# Antibody swaps against a Microbacterium protein

The target is the protein-tyrosine-phosphatase-like N-terminal domain-containing protein from Microbacterium.

Target sequence: MPHRTPEETVSIEEIAERLRPRFPEVPEETVRSVVEDSFDELHDAHVRDFVAVLVEKQAKKRLKAL

Starting antibody Fv, with heavy (HC) and light (LC) chains each numbered sequentially: VH: QVQLVQSGAEVKKPGSSVKVSCKASGYTFSKYALHWVRQAPGQGLEWMGIIYVKLDLDYYNQRFKGRVTITADESTSTAYMELSSLRSEDTAVYYCARDDDSGTYFAYWGQGTLVTVSS VL: DIVMTQTPLSLSVTPGQPASISCRSSQSLLRSDGENGLHWYLQKPGQSPQLLIYKVSNRASGVPDRFSGSGSGTDFTLKISRVEAEDVGVYYCMQRYKPPITFGQGTKLEIK

Folding the sequences together gives this model.
Amino acid sequence: MPHRTPEETVSIEEIAERLRPRFPEVPEETVRSVVEDSFDELHDAHVRDFVAVLVEKQAKKRLKAL
Amino acid sequence: QVQLVQSGAEVKKPGSSVKVSCKASGYTFSKYALHWVRQAPGQGLEWMGIIYVKLDLDYYNQRFKGRVTITADESTSTAYMELSSLRSEDTAVYYCARDDDSGTYFAYWGQGTLVTVSS
Amino acid sequence: DIVMTQTPLSLSVTPGQPASISCRSSQSLLRSDGENGLHWYLQKPGQSPQLLIYKVSNRASGVPDRFSGSGSGTDFTLKISRVEAEDVGVYYCMQRYKPPITFGQGTKLEIK
């Protein structure tokens, strides 16, 4: 499992909390899992300072496709 | 050798749209983000937005209020920036730029594309 | 948005003399890992911008050691110990701490 900083863990939690109201029929665990997977997809990307905003966009995209 | 080659200068009327291209070579196109930055004549630099090509993820400077769309075509290794509802203050040189390996700064820049908006 | 303020906006320098450019941010650029998201670009006449200094004080490849950067938090400085004719152009600081990316207004360096 990738090693996450405290800041990254907080970002994942904040993004998941923002997305939950938009997807009320998706279980909370699923929203969190999609955010974590999206973060992992972008963790090694060459987009360092944009990771949080891009993770949220990717997670939203995936949740819409459910 | 990384290169970003942009499309040629354009003259546009107010209210129309422009689409500027940025053809990339010398690296794996999908692995890096591309940015668009503009510079009005005699003015400073203004960041417009980013696209992370691998996941087709874009994010924009809110100052453009949905007038800018950034896209990428992996089959041609080309990024595009489209700016709609053009105004005279959109007259500028438009640059594409690629991040360094760690996503920290703009390591490579296109040559710039002058877009002139005049009636 | 983080506002980047450069001073002066214009500099006219005798060859061989030092130059100093200040960049100030409206909020701290210091990350939890101790790095600042502050970079300097030079745009020579008729050219695209090019990286000069990254992460406050690191010279990009090929940049002479007469260029140096310093600062932390909200206050940053670019220094040229001995200005040469090839240094003419506009200098920009850029923050890469958080979106949107923003630049200072630019400082035009001329030789007198």

The structures and binding effects described here, however plausible, are predictions rather than measurements.

## HC Leu57 to Val, HC Asp101 to Ser

What happens when both side chains shrink? Predicted affinity decreases. HC Leu57 lies against target Leu42, Leu54, Lys57 and Gln58, whereas valine reaches only Leu54 and Gln58. Serine loses HC Asp101's backbone hydrogen bond to target His46. Either loss could be responsible.

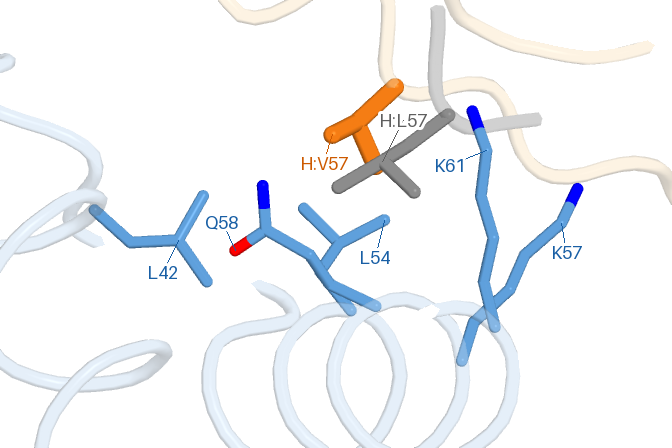
HC Leu57 to Val, with the old side chain gray, the new orange, and target Leu42, Leu54, Lys57 and Gln58 blue. These views use one predicted model apiece and draw its polar contacts as dashes; the text goes by what most predictions agree on, which may be fewer bonds.

## HC Tyr52 to Trp, HC Tyr59 to Val

How does replacing these tyrosines play out? The candidate underperforms in silico. In the parent sequence, HC Tyr52 meets target Leu42, Ala45 and Val47, while HC Tyr59 meets target Phe50 and Val53. The new complex cannot be modelled reliably, so the cause is uncertain.

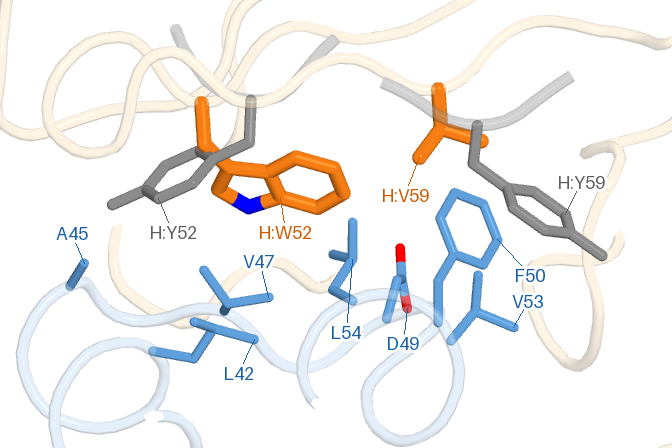
HC Tyr52 to Trp and Tyr59 to Val, with target Leu42, Val47, Phe50 and Val53.

## LC Arg96 to Val, LC Pro100 to Gln

What follows from exchanging this arginine and proline? Predicted binding is improved, and the candidate becomes the parent sequence. Valine still touches target Asp49 but gives up arginine's salt bridge to it. Glutamine grazes target Phe50, where proline had no lasting contact. These contacts do not readily explain the gain.

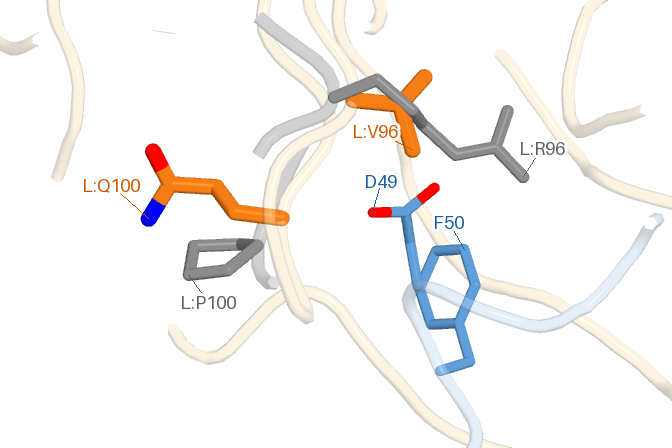
LC Arg96 to Val and Pro100 to Gln, with target Asp49 and Phe50.

## HC Leu57 to Trp

How does tryptophan compare with leucine here? Predicted affinity decreases sharply. Tryptophan adds a hydrogen bond to target Gln58 but loses target Lys57. Nearby, HC Tyr52 leaves target Leu42, and HC Leu55 loses its backbone hydrogen bond to target Lys61. The bulky ring probably disturbs the loop's fit.

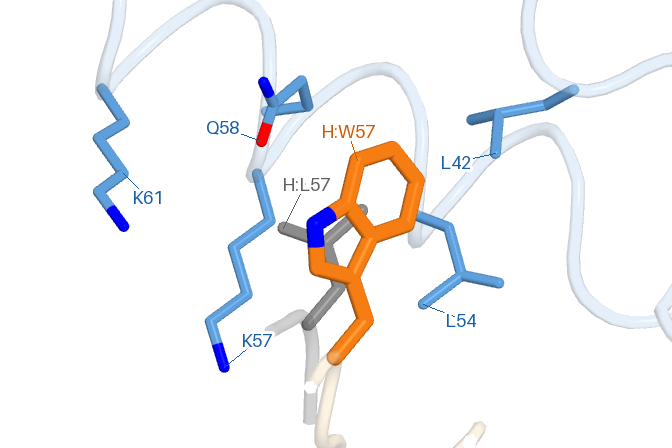
HC Leu57 to Trp, with target Leu42, Lys57, Gln58 and Lys61.

## HC Leu57 to Trp, LC Ser32 to Gln

What if a light-chain glutamine accompanies that tryptophan? The candidate is expected to be a weaker binder than the parent sequence. Tryptophan now shifts toward target Val47, Phe50 and Val53, and the same neighbouring contacts disappear despite new bonds to target Asp44. Glutamine touches target Glu7 without serine's hydrogen bond.

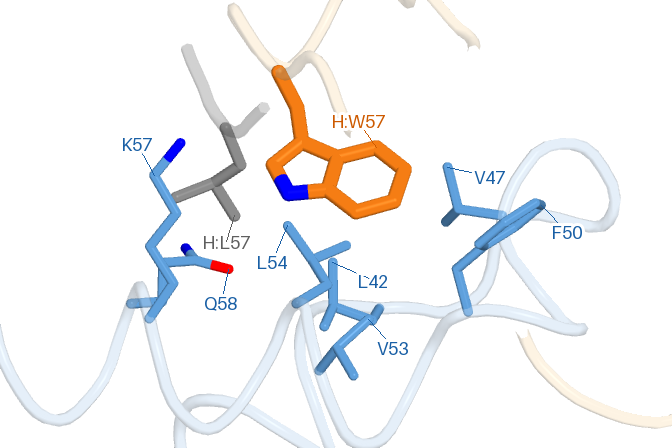
HC Leu57 to Trp, with target Val47, Phe50, Val53 and Leu54.

## HC Tyr59 to Leu, HC Gly103 to Asp

What do leucine and an added negative charge do? The modelled interface deteriorates. Leucine keeps tyrosine's contacts with target Phe50 and Val53. Where glycine only brushed target His46, aspartate forms a salt bridge with target Arg48 but also approaches target Asp49. Repulsion there, or the missing aromatic ring, may outweigh the bridge.

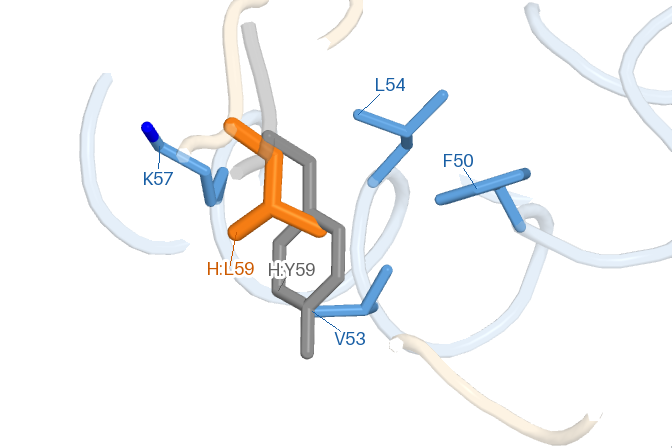
HC Tyr59 to Leu, with target Phe50 and Val53.

## HC Asp58 to Trp, LC Lys98 to Tyr

How do aromatics fare in place of these charges? Predicted binding is reduced. Tyrosine trades a faint contact with target Asp49 for packing against target Ala52 and Val53. Tryptophan rests against target Lys57 but lacks aspartate's salt bridge and backbone hydrogen bond to it, a plausible cost. HC His35 also loses target Phe50.

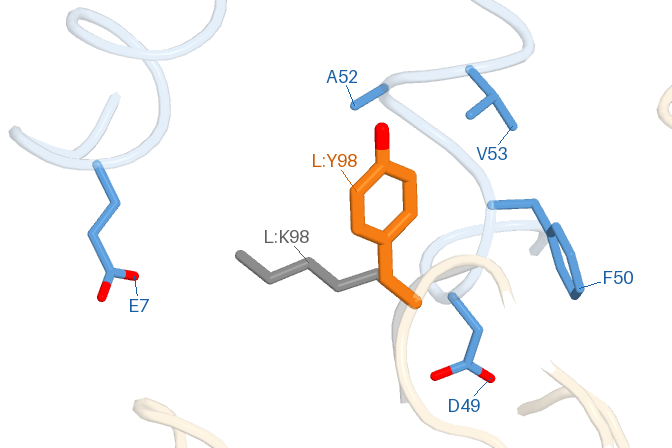
LC Lys98 to Tyr, with target Asp49, Ala52 and Val53.

## HC His35 to Tyr

What does the larger tyrosine ring bring? The candidate outperforms the parent sequence in silico and replaces it. Histidine sat against target Phe50, while tyrosine only skims target Val47 and Phe50. The benefit may be indirect: HC Tyr105 now hydrogen-bonds to both the backbone and side chain of target Asp49, although HC Tyr52 loses target Val47.

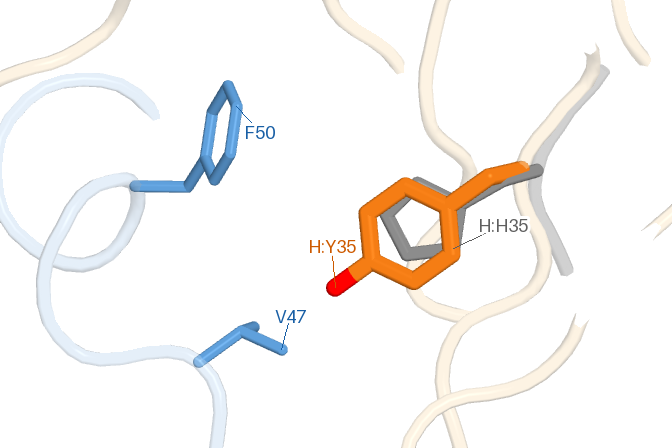
HC His35 to Tyr, with target Val47 and Phe50.

## LC Arg31 to Tyr

Does trading this arginine for tyrosine matter? Predicted binding is essentially unchanged, and the swap is not kept. Arginine forms a salt bridge with target Asp49 but sits near the positive target Arg48. Tyrosine contacts both and hydrogen-bonds to that aspartate, so losses and gains may cancel.

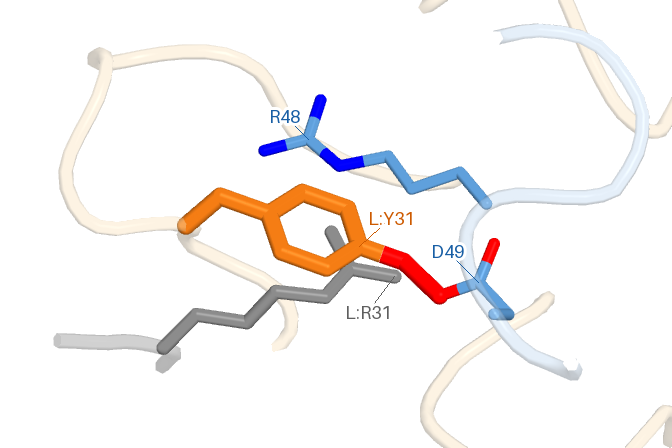
LC Arg31 to Tyr, with target Arg48 and Asp49.

## LC Lys98 to Tyr, LC Ile101 to Trp

What comes of adding two aromatics to this loop? The modelled interface deteriorates markedly. Tyrosine loses lysine's glancing contact with target Asp49 and finds no stable partner. Tryptophan meets target Phe50, as isoleucine did. Crowding is possible, but the contacts do not explain so large a drop.

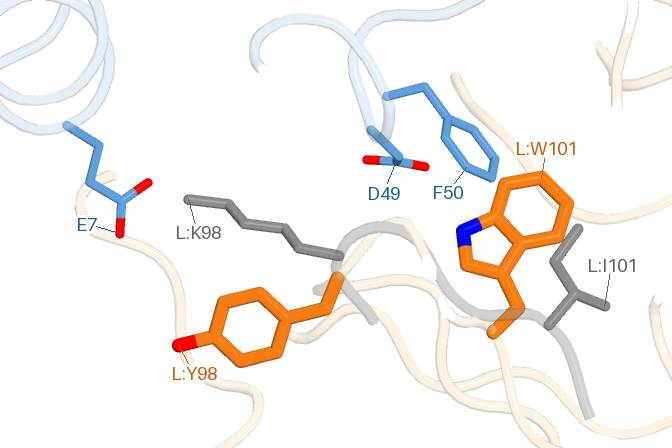
LC Lys98 to Tyr and Ile101 to Trp, with target Asp49 and Phe50.

## HC Tyr59 to Asp, LC Ile101 to Leu

How do aspartate and leucine perform together? Predicted affinity decreases. Leucine preserves the contact with target Phe50, but aspartate loses tyrosine's hold on that ring. It forms a salt bridge with target Lys57 while HC Asp58 loses its own, apparently sacrificing hydrophobic contact just to move a charge pair.

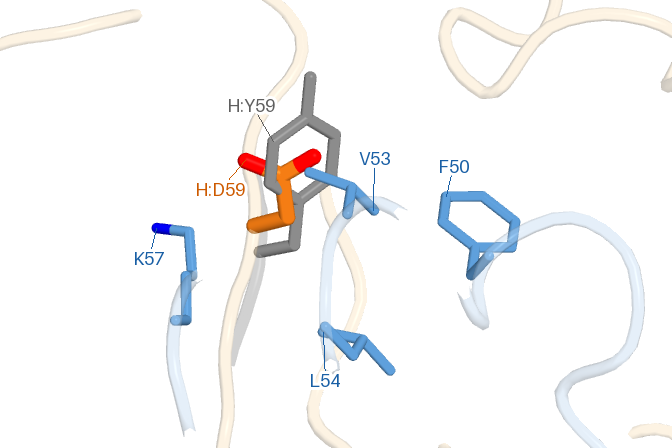
HC Tyr59 to Asp, with target Phe50, Val53 and Lys57.

## LC Arg31 to Tyr, LC Val96 to Arg

What if arginine returns alongside this tyrosine? The candidate underperforms badly in silico. Both outgoing residues contact target Asp49, but no dependable structure shows their replacements. Since the tyrosine alone made little difference, LC Arg96 is the likely cause, by itself or in combination.

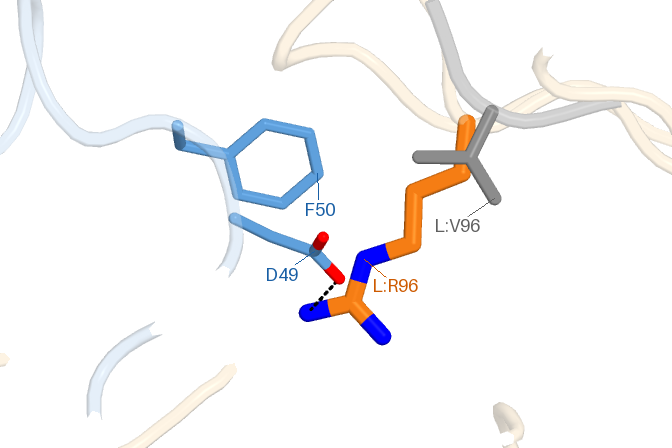
LC Val96 to Arg, with target Asp49 and Phe50.

## LC Ser32 to Thr, LC Asp33 to Glu

What effect do two conservative swaps have? Predicted affinity holds about level, and the parent sequence stays. Threonine loses serine's hydrogen bond to target Glu7, and glutamate loses aspartate's salt bridge to target Arg48. Neither bond appears to contribute much.

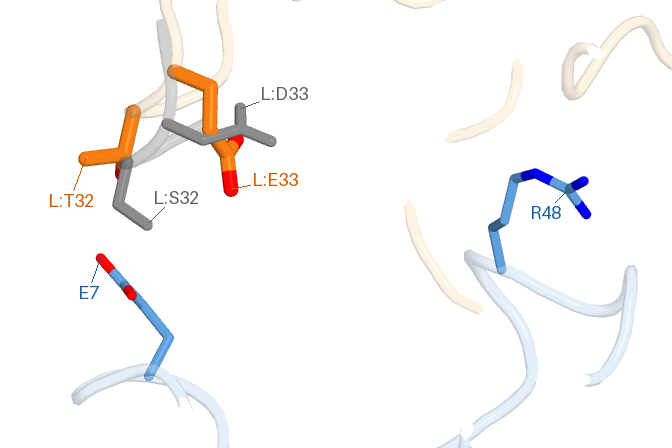
LC Ser32 to Thr and Asp33 to Glu, with target Glu7 and Arg48.

## LC Lys98 to Asn

How does asparagine compare with lysine? Predicted binding is about the same, so lysine remains. Both merely brush target Asp49. The hydrogen bond from LC Ser32 to target Glu7 disappears, again without evident cost.

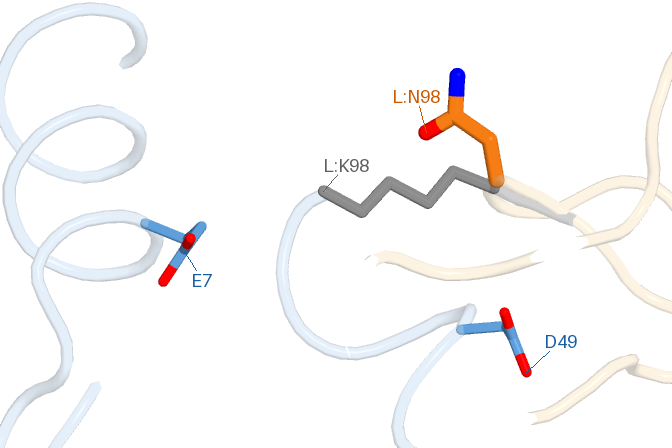
LC Lys98 to Asn, with target Glu7 and Asp49.

## HC Tyr35 to Phe, LC Asp33 to Leu

What happens when both positions become more hydrophobic? Predicted affinity increases, and both swaps join the parent sequence. Phenylalanine settles against target Val47 and Phe50, which tyrosine only skimmed. Leucine loses the salt bridge to target Arg48 and has no consistent partner. Removing the hydroxyl may let the ring fit this nonpolar patch better, though neither swap is tested alone.

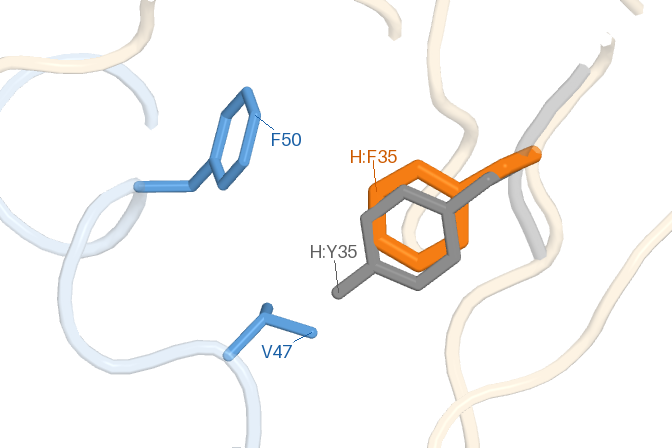
HC Tyr35 to Phe, with target Val47 and Phe50.

## HC Tyr52 to Ala, HC Asp99 to Asn

What results from removing a ring and a charge? The candidate is expected to be a much weaker binder. Tyrosine contacts target Leu42 and Ala45 and hydrogen-bonds to target Asp44, whereas alanine scarcely reaches target Leu42 and Leu54. Asparagine exchanges contact with target Val47 for hydrogen bonds to the backbone of target Ala45 and His46. HC Phe35 also loses target Val47, so lost packing probably outweighs the new polar contacts.

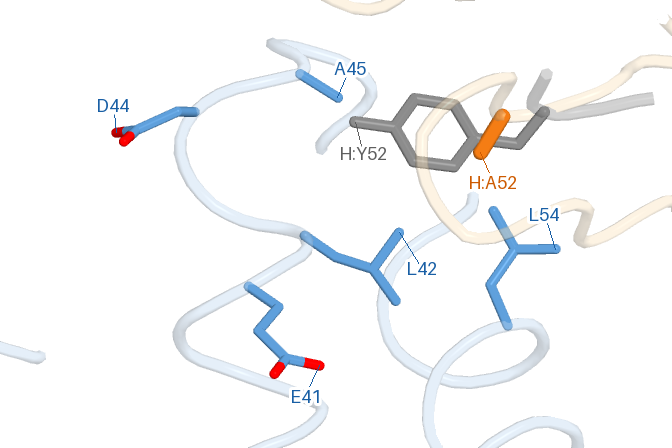
HC Tyr52 to Ala, with target Leu42, Asp44 and Ala45.

## The resulting design

The best design carries HC His35 to Phe, LC Asp33 to Leu, LC Arg96 to Val and LC Pro100 to Gln. It far outperforms the start in silico, with a confidently modelled interface.

Final sequence: VH: QVQLVQSGAEVKKPGSSVKVSCKASGYTFSKYALFWVRQAPGQGLEWMGIIYVKLDLDYYNQRFKGRVTITADESTSTAYMELSSLRSEDTAVYYCARDDDSGTYFAYWGQGTLVTVSS VL: DIVMTQTPLSLSVTPGQPASISCRSSQSLLRSLGENGLHWYLQKPGQSPQLLIYKVSNRASGVPDRFSGSGSGTDFTLKISRVEAEDVGVYYCMQVYKPQITFGQGTKLEIK

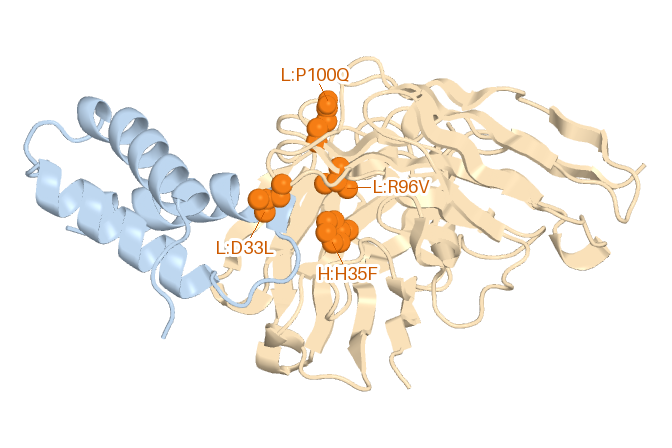
The final complex, with the target pale blue, the binder pale orange and changed side chains as orange spheres.

## What this target wants

The predictions favor a close hydrophobic fit around target Val47 and Phe50, supplied by HC Phe35, Trp47, Ile50, Tyr59 and Tyr105 and by LC Pro99 and Ile101. Beside target Leu42, they favor tyrosine at HC 52 and leucine at HC 57, since candidates with smaller or larger replacements fare worse.

Among polar contacts, they favor HC Asp58 paired with target Lys57 and HC Tyr105 hydrogen-bonded to target Asp49. Valine appears preferable to arginine at LC 96, while the bonds made by LC 32 and 33 seem dispensable.

They argue against extra bulk at HC 57 and possibly LC 101, replacing HC Tyr59, and adding an acid near target Asp49, although much of this evidence comes from paired swaps.